Client: The target is the FKBP-type PPIase domain of trigger factor from Methylobacillus flagellatus: GDKINISLIAYIDDQEVERTDENGLDLIIGEGGRFPAFESELSGNKAGSNKVFEIAYPEDHKPEQLAGKTVRYDVTFNTVEQAKLP

The starting design is a 69-residue minibinder: MSRRYSRKMKKARILLFLAIAGVSDYKIERLMEAVDKMSDEEIEEVLEFPDEENREAVERYIEERRARQ

Co-folded model of the target and the binder:
Amino acid sequence: GDKINISLIAYIDDQEVERTDENGLDLIIGEGGRFPAFESELSGNKAGSNKVFEIAYPEDHKPEQLAGKTVRYDVTFNTVEQAKLP
Amino acid sequence: MSRRYSRKMKKARILLFLAIAGVSDYKIERLMEAVDKMSDEEIEEVLEFPDEENREAVERYIEERRARQ
Repeated sequence: GDKINISLIAYIDDQEVERTDENGLDLIIGEGGRFPAFESELSGNKAGSNKVFEIAYPEDHKPEQLAGKTVRYDVTFNTVEQAKLP
Repeated sequence: MSRRYSRKMKKARILLFLAIAGVSDYKIERLMEAVDKMSDEEIEEVLEFPDEENREAVERYIEERRARQ
């Protein structure tokens, strides 16, 4: 999948709970997916864009630490390198 | 009553920190199993690590506690 670098801020109950550092987070979409719903929101975005979305995790979610929580993600796509097919 | 982070919320914060710091999903699963067994005091220590060296320090701290479980 595409290789991206993002800046991310996560909110629960309108409180910031975590954010990326100044280096951002390097990801390859589809490789080691954090969570399917989260990863699907990262697809198809342009470098320089910002996206805010919420994921309501089901009560039976694994890992269970997010089960039953709604997390709002504020994501800025710093770089996007589209994967080249073989 | 004053609002405060529950143990469940604190564990969710640790999970999100590890994911945002780029730790693999496989390793996160192992680390969070250890976090689920930690005391409230140990969880607070994880949340208090300095930002500039947080990833490796957090991983090391959790791994050390896992080895004692």

How does it sit on the target?

Consultant: It has no reliably predicted placement. All structures and binding effects here are computed, so experiments could show something different.

Client: What happens with the binder swaps Ala19Gly/Glu53Lys?

Consultant: Computed binding goes up, making this the running best. A defined pose appears, with loop residue Lys53 forming a salt bridge to target Glu18, which the old glutamate might have repelled. Gly19, in helix 1, just brushes target Gly33, Arg34 and Phe35. Either swap could be responsible.

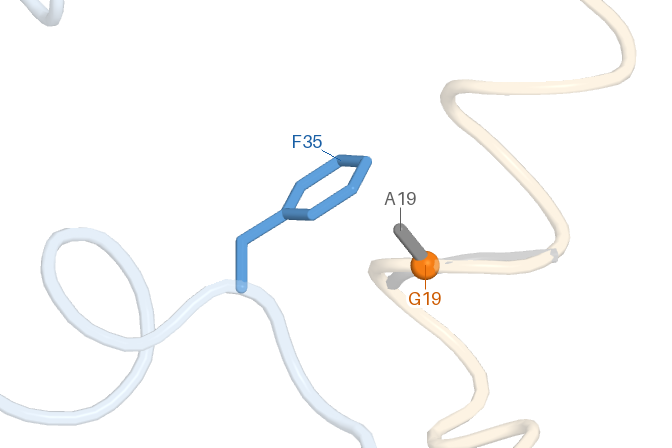
Ala19Gly near target Phe35, with the old binder laid onto the new pose (old side chain gray, new orange, target blue). The close-ups each come from a single predicted structure, whose polar contacts are dashed; the text counts only contacts that most of the models share.

Client: And Leu16Ser/Gly22Ser?

Consultant: The calculation strongly disfavors it. Leu16, in helix 1, rested against target strand residues Val71 and Tyr73, while loop residue Gly22 only skimmed the target. The pose becomes uncertain, perhaps because a small, polar serine cannot cover that hydrophobic patch.

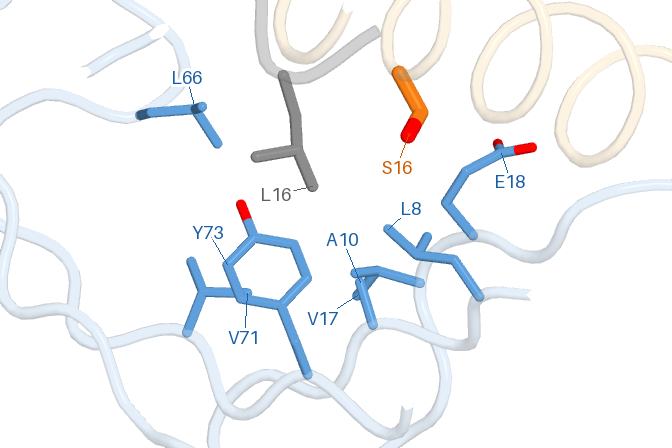
Leu16Ser with target Leu8, Ala10, Val17, Glu18, Leu66, Val71 and Tyr73.

Client: What about Met32Asp?

Consultant: Computed binding drops sharply. Met32, in helix 2, lay against target Pro63 and Gln65, and this swap alone leaves no dependable pose. Short, charged aspartate probably cannot replace methionine's nonpolar packing.

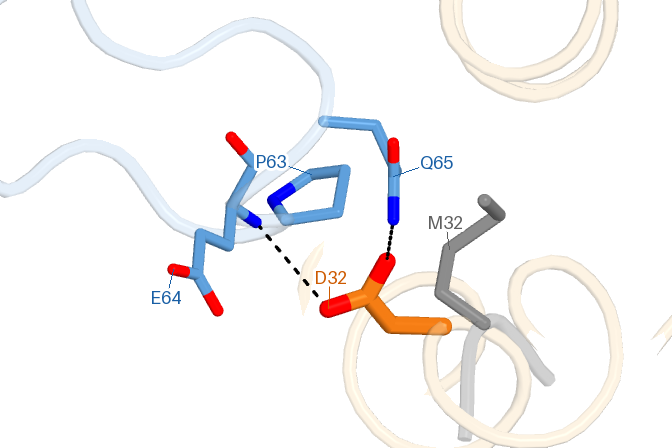
Met32Asp beside target Pro63, Glu64 and Gln65.

Client: How does Leu16His/Glu29Asp fare?

Consultant: It is a much poorer predicted binder, with no settled placement. Glu29, in helix 2, hardly reached target Lys62 and Pro63, so the likelier cause is putting a more polar ring where leucine met target Val71 and Tyr73.

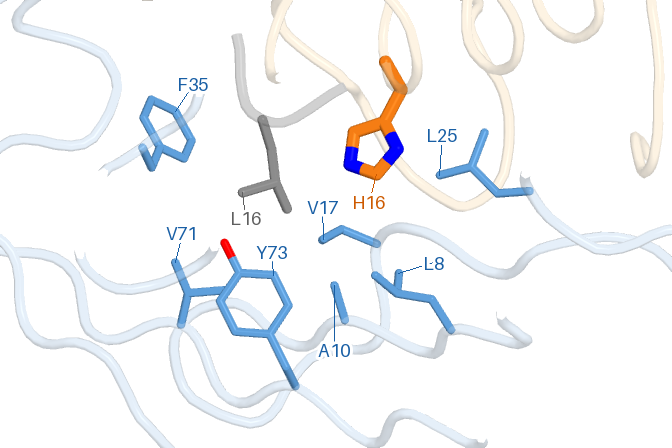
Leu16His laid onto the earlier pose, near target residues including Phe35, Val71 and Tyr73.

Client: And Met32Phe/Glu64Ala?

Consultant: The predicted effect is strongly negative, and the pose is unresolved. Binder Glu64, in helix 4, had no lasting target contact, so suspicion falls on position 32. Phenylalanine is hydrophobic, but its rigid ring may fit target Pro63 and Gln65 less well than flexible methionine.

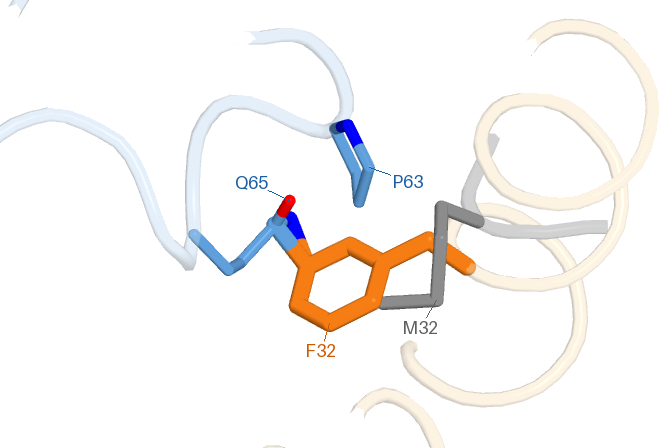
Met32Phe beside target Pro63 and Gln65.

Client: What does Ser24His/Met32Gln do?

Consultant: Computed binding falls steeply, again without a clear pose. Loop residue Ser24 only grazed target Gly33. Glutamine is about as long as methionine but polar, which suggests that reach alone is insufficient at position 32, though His24 may share the blame.

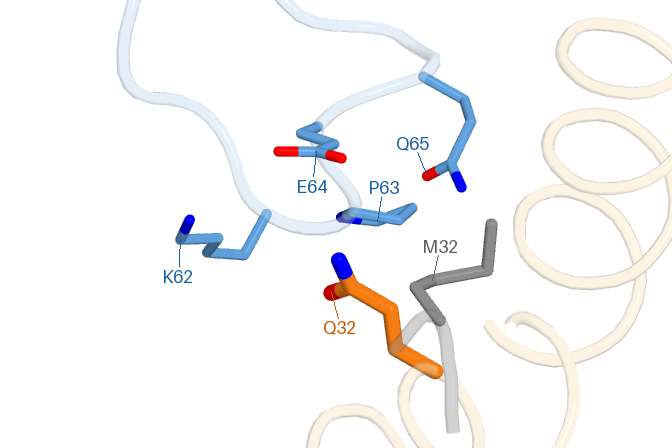
Met32Gln with target Lys62, Pro63, Glu64 and Gln65.

Client: How about Leu16Ile/Ile20Met?

Consultant: This variant is disfavored and cannot be placed reliably. Ile20, in helix 1, nestled against target Leu8, Phe38 and Tyr73, sharing that tyrosine with binder Leu16. Both swaps stay hydrophobic, so altered shape at either position is a plausible cause.

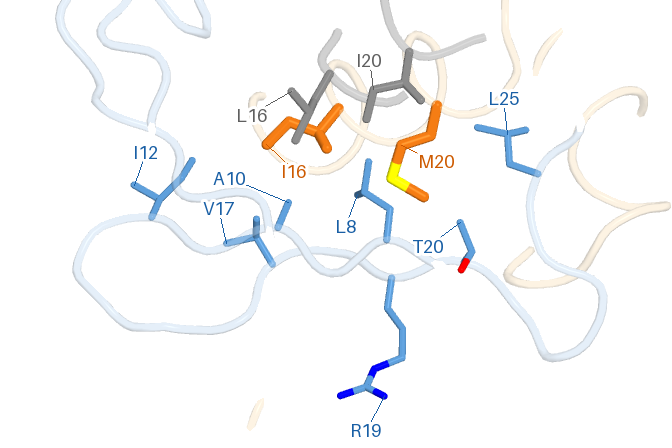
Leu16Ile/Ile20Met near target residues including Leu8, Ala10, Val17 and Leu25.

Client: And Gly19Glu/Asp36Lys?

Consultant: The calculation favors it, and both swaps join the running best. Asp36, in helix 2, hydrogen-bonded to target Gln65 but sat near the similarly charged target Glu64. Lys36 turns that likely repulsion into a salt bridge, while Glu19 hydrogen-bonds to target His61. Binder Ala12 and Phe17 also gain packing, and Leu15 leaves target Phe35. The two swaps' contributions cannot be separated.

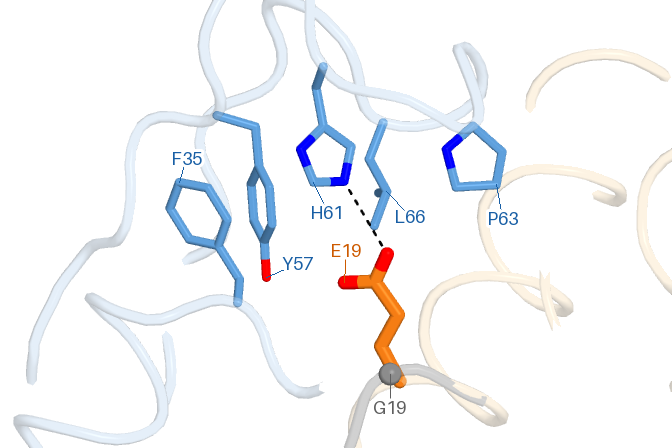
Gly19Glu with target Phe35, Tyr57, His61, Pro63 and Leu66.

Client: What comes of Glu19Met/Ile20Lys?

Consultant: Computed binding is essentially unchanged, so the running best stays. Met19 trades the hydrogen bond for packing against target Phe35 and Leu66. Lys20 gives up isoleucine's hydrophobic contacts but lies along target Leu25, pairs with target Glu18 and bonds to the target's Arg19 backbone. Binder Leu16 shifts from target Val71 and Tyr73 to Val17. Gains and losses may cancel.

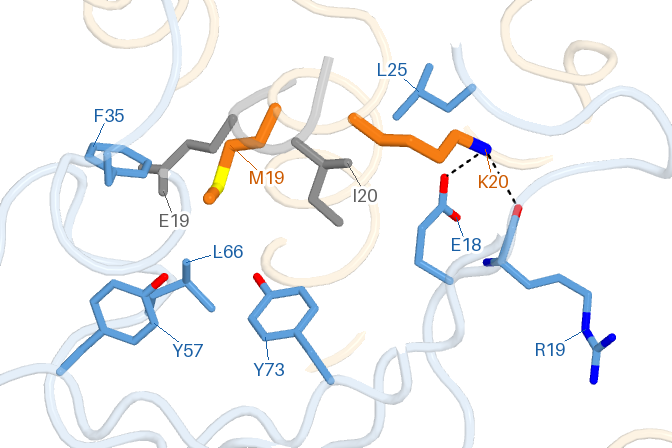
Glu19Met/Ile20Lys near target residues including Glu18, Arg19, Leu25, Phe35 and Leu66.

Client: And Leu16Ala/Glu19Met?

Consultant: That is a far poorer predicted binder, lacking a trustworthy pose. Met19 was tolerated alongside Lys20, which points toward Ala16. A methyl group is probably too small to replace leucine against target Leu66, Val71 and Tyr73.

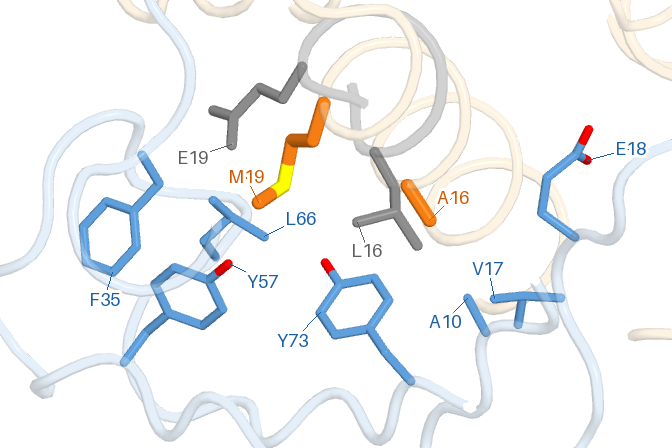
Leu16Ala/Glu19Met near target residues including Phe35, Leu66 and Tyr73.

Client: What about Arg4His/Leu16Ile/Pro50Ile?

Consultant: The predicted effect is positive, and all three are carried forward. Ile16 keeps target Leu66 and Val71 and exchanges target Tyr73 for Ala10 and Glu18. His4, in a loop, loses a faint contact with target Gln15, while Ile50, in helix 3, just reaches target Glu18. Elsewhere, binder Arg13 gains a salt bridge to that glutamate, and Ile20 moves from target Tyr73 to Leu25. Ile16 appeared in a disfavored variant earlier, so its companions seem to matter.

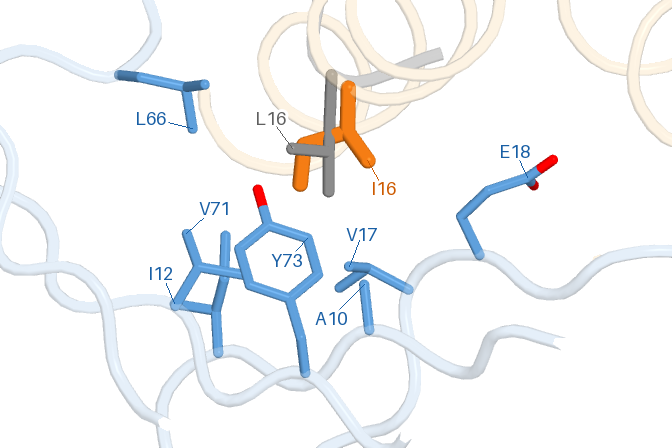
Leu16Ile near target residues including Ala10, Glu18, Leu66, Val71 and Tyr73.

Client: How does Met9Phe/Leu15Phe do?

Consultant: Computed binding goes down a long way, and no convincing pose remains. In helix 1, Met9 covered target Ile12 and Val17, and Leu15 fitted against target Pro63, Gln65 and Leu66. An aromatic ring may be too bulky at one or both sites.

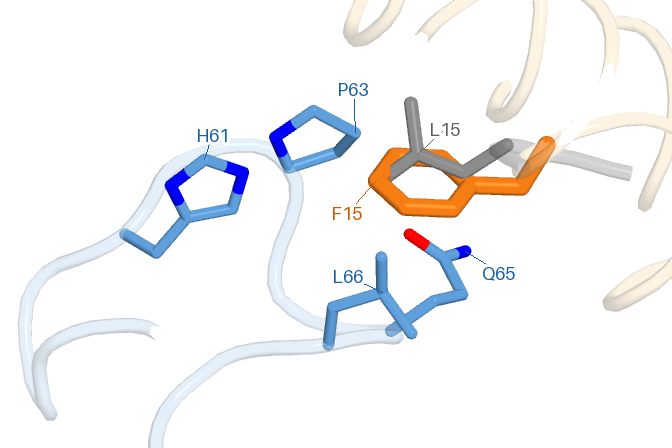
Leu15Phe with target His61, Pro63, Gln65 and Leu66.

Client: And Lys11Val?

Consultant: It is heavily disfavored. Both residues touch target Gln65, so the local contact does not explain it. Farther away, binder Val23 loses its backbone hydrogen bond to target Gly33, and Lys36 stops packing against target Glu64. Valine's low helix propensity might disturb helix 1.

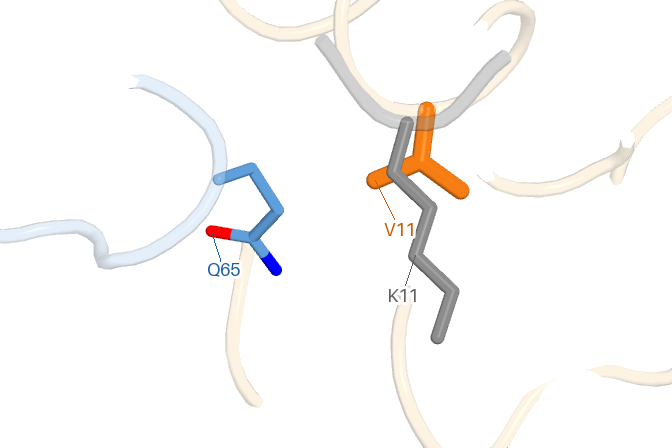
Lys11Val beside target Gln65.

Client: What happens with Arg13Phe/Ser24Thr/Glu29Gln?

Consultant: The predicted effect is large and negative. Phe13, in helix 1, still meets target Val17 but cannot reproduce arginine's hydrogen bond to that residue's backbone or its salt bridge to target Glu18. This seems the main cost, since positions 24 and 29 had only marginal contacts. Binder Met9 and Ile20 also lose some packing, and the Val23 backbone bond disappears.

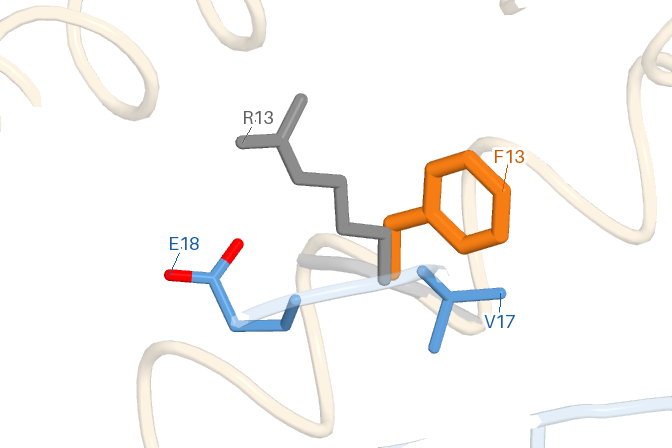
Arg13Phe beside target Val17 and Glu18.

Client: And Phe17Tyr/Glu29Lys/Glu63Lys?

Consultant: This is a much poorer predicted binder, for reasons the contacts leave unclear. Position 17, in helix 1, still grazes target Glu18, position 29 loses only a light touch on target Pro63, and position 63, in helix 4, has no steady contact either way.

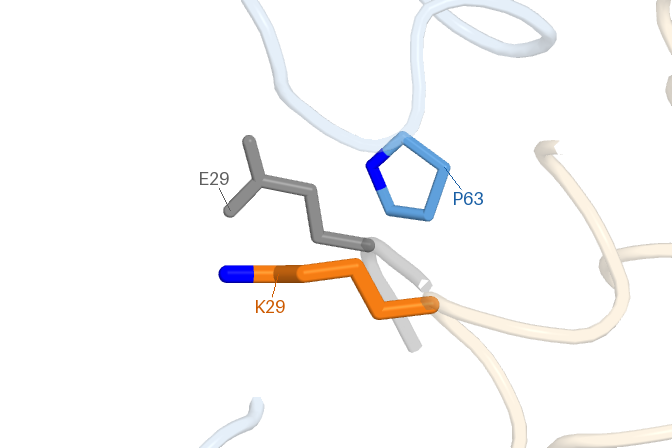
Glu29Lys near target Pro63.

Client: What does Tyr5Asp do?

Consultant: Computed binding drops greatly. Loop residue Tyr5 lay against target Gln15 and hydrogen-bonded to the target's Glu16 backbone. Aspartate makes no stable contact, probably being too short and poorly suited to an acidic strand. Binder Val23 again loses its backbone bond.

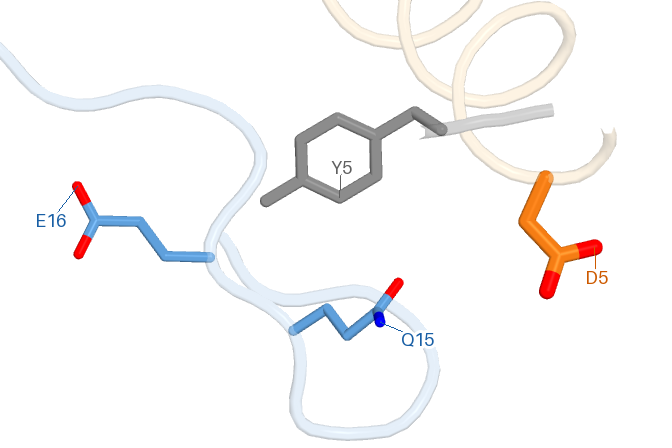
Tyr5Asp beside target Gln15 and Glu16.

Client: And Ile28Leu?

Consultant: It is a better predicted binder and becomes the running best. This helix 2 position leans on target Pro63 before and after. However, binder Glu19 now contacts target Arg34 and hydrogen-bonds to the target's Phe35 backbone, while binder Asp25 leaves target Gly33. Leucine's different branching may let the interface settle differently.

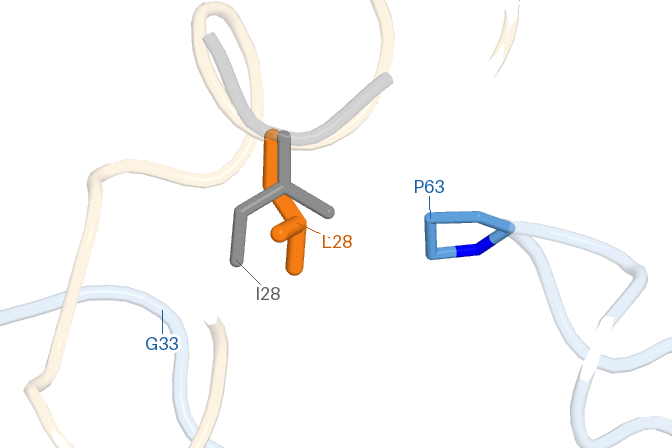
Ile28Leu with target Gly33 and Pro63.

Client: Which design is best overall?

Consultant: That variant, a far better predicted binder than the start, with a confidently modelled interface. It carries Arg4His/Leu16Ile/Ala19Glu/Ile28Leu/Asp36Lys/Pro50Ile/Glu53Lys and reads: MSRHYSRKMKKARILIFLEIAGVSDYKLERLMEAVKKMSDEEIEEVLEFIDEKNREAVERYIEERRARQ

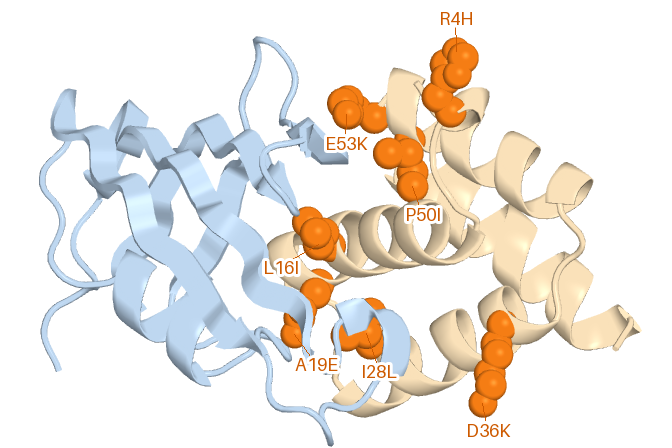
The final complex, with the target pale blue, the binder pale orange and side chains changed from the start as orange spheres.

Client: So what does this target want from a binder?

Consultant: The predictions favor a central patch of medium-sized aliphatic side chains. Binder Ile16 meets target Ala10, Leu66 and Val71, and Ile20 meets target Leu8, Leu25 and Phe38. Binder Leu15, Leu28 and Met32 gather around target Pro63, while Met9 covers target Ile12 and Val17.

Around that patch, they favor positive charges facing the target's acids: binder Arg13 and Lys53 at target Glu18, and binder Lys36 at target Glu64. They also favor keeping binder Lys11 and the hydrogen bonds from Tyr5, Glu19 and the Val23 main chain to the target's backbone.

Single swaps argue against aspartate at binder positions 5 and 32 and valine at 11. Combined swaps suggest, less firmly, avoiding small or polar residues at 16, glutamine at 32, and phenylalanine at 9, 13, 15 or 32.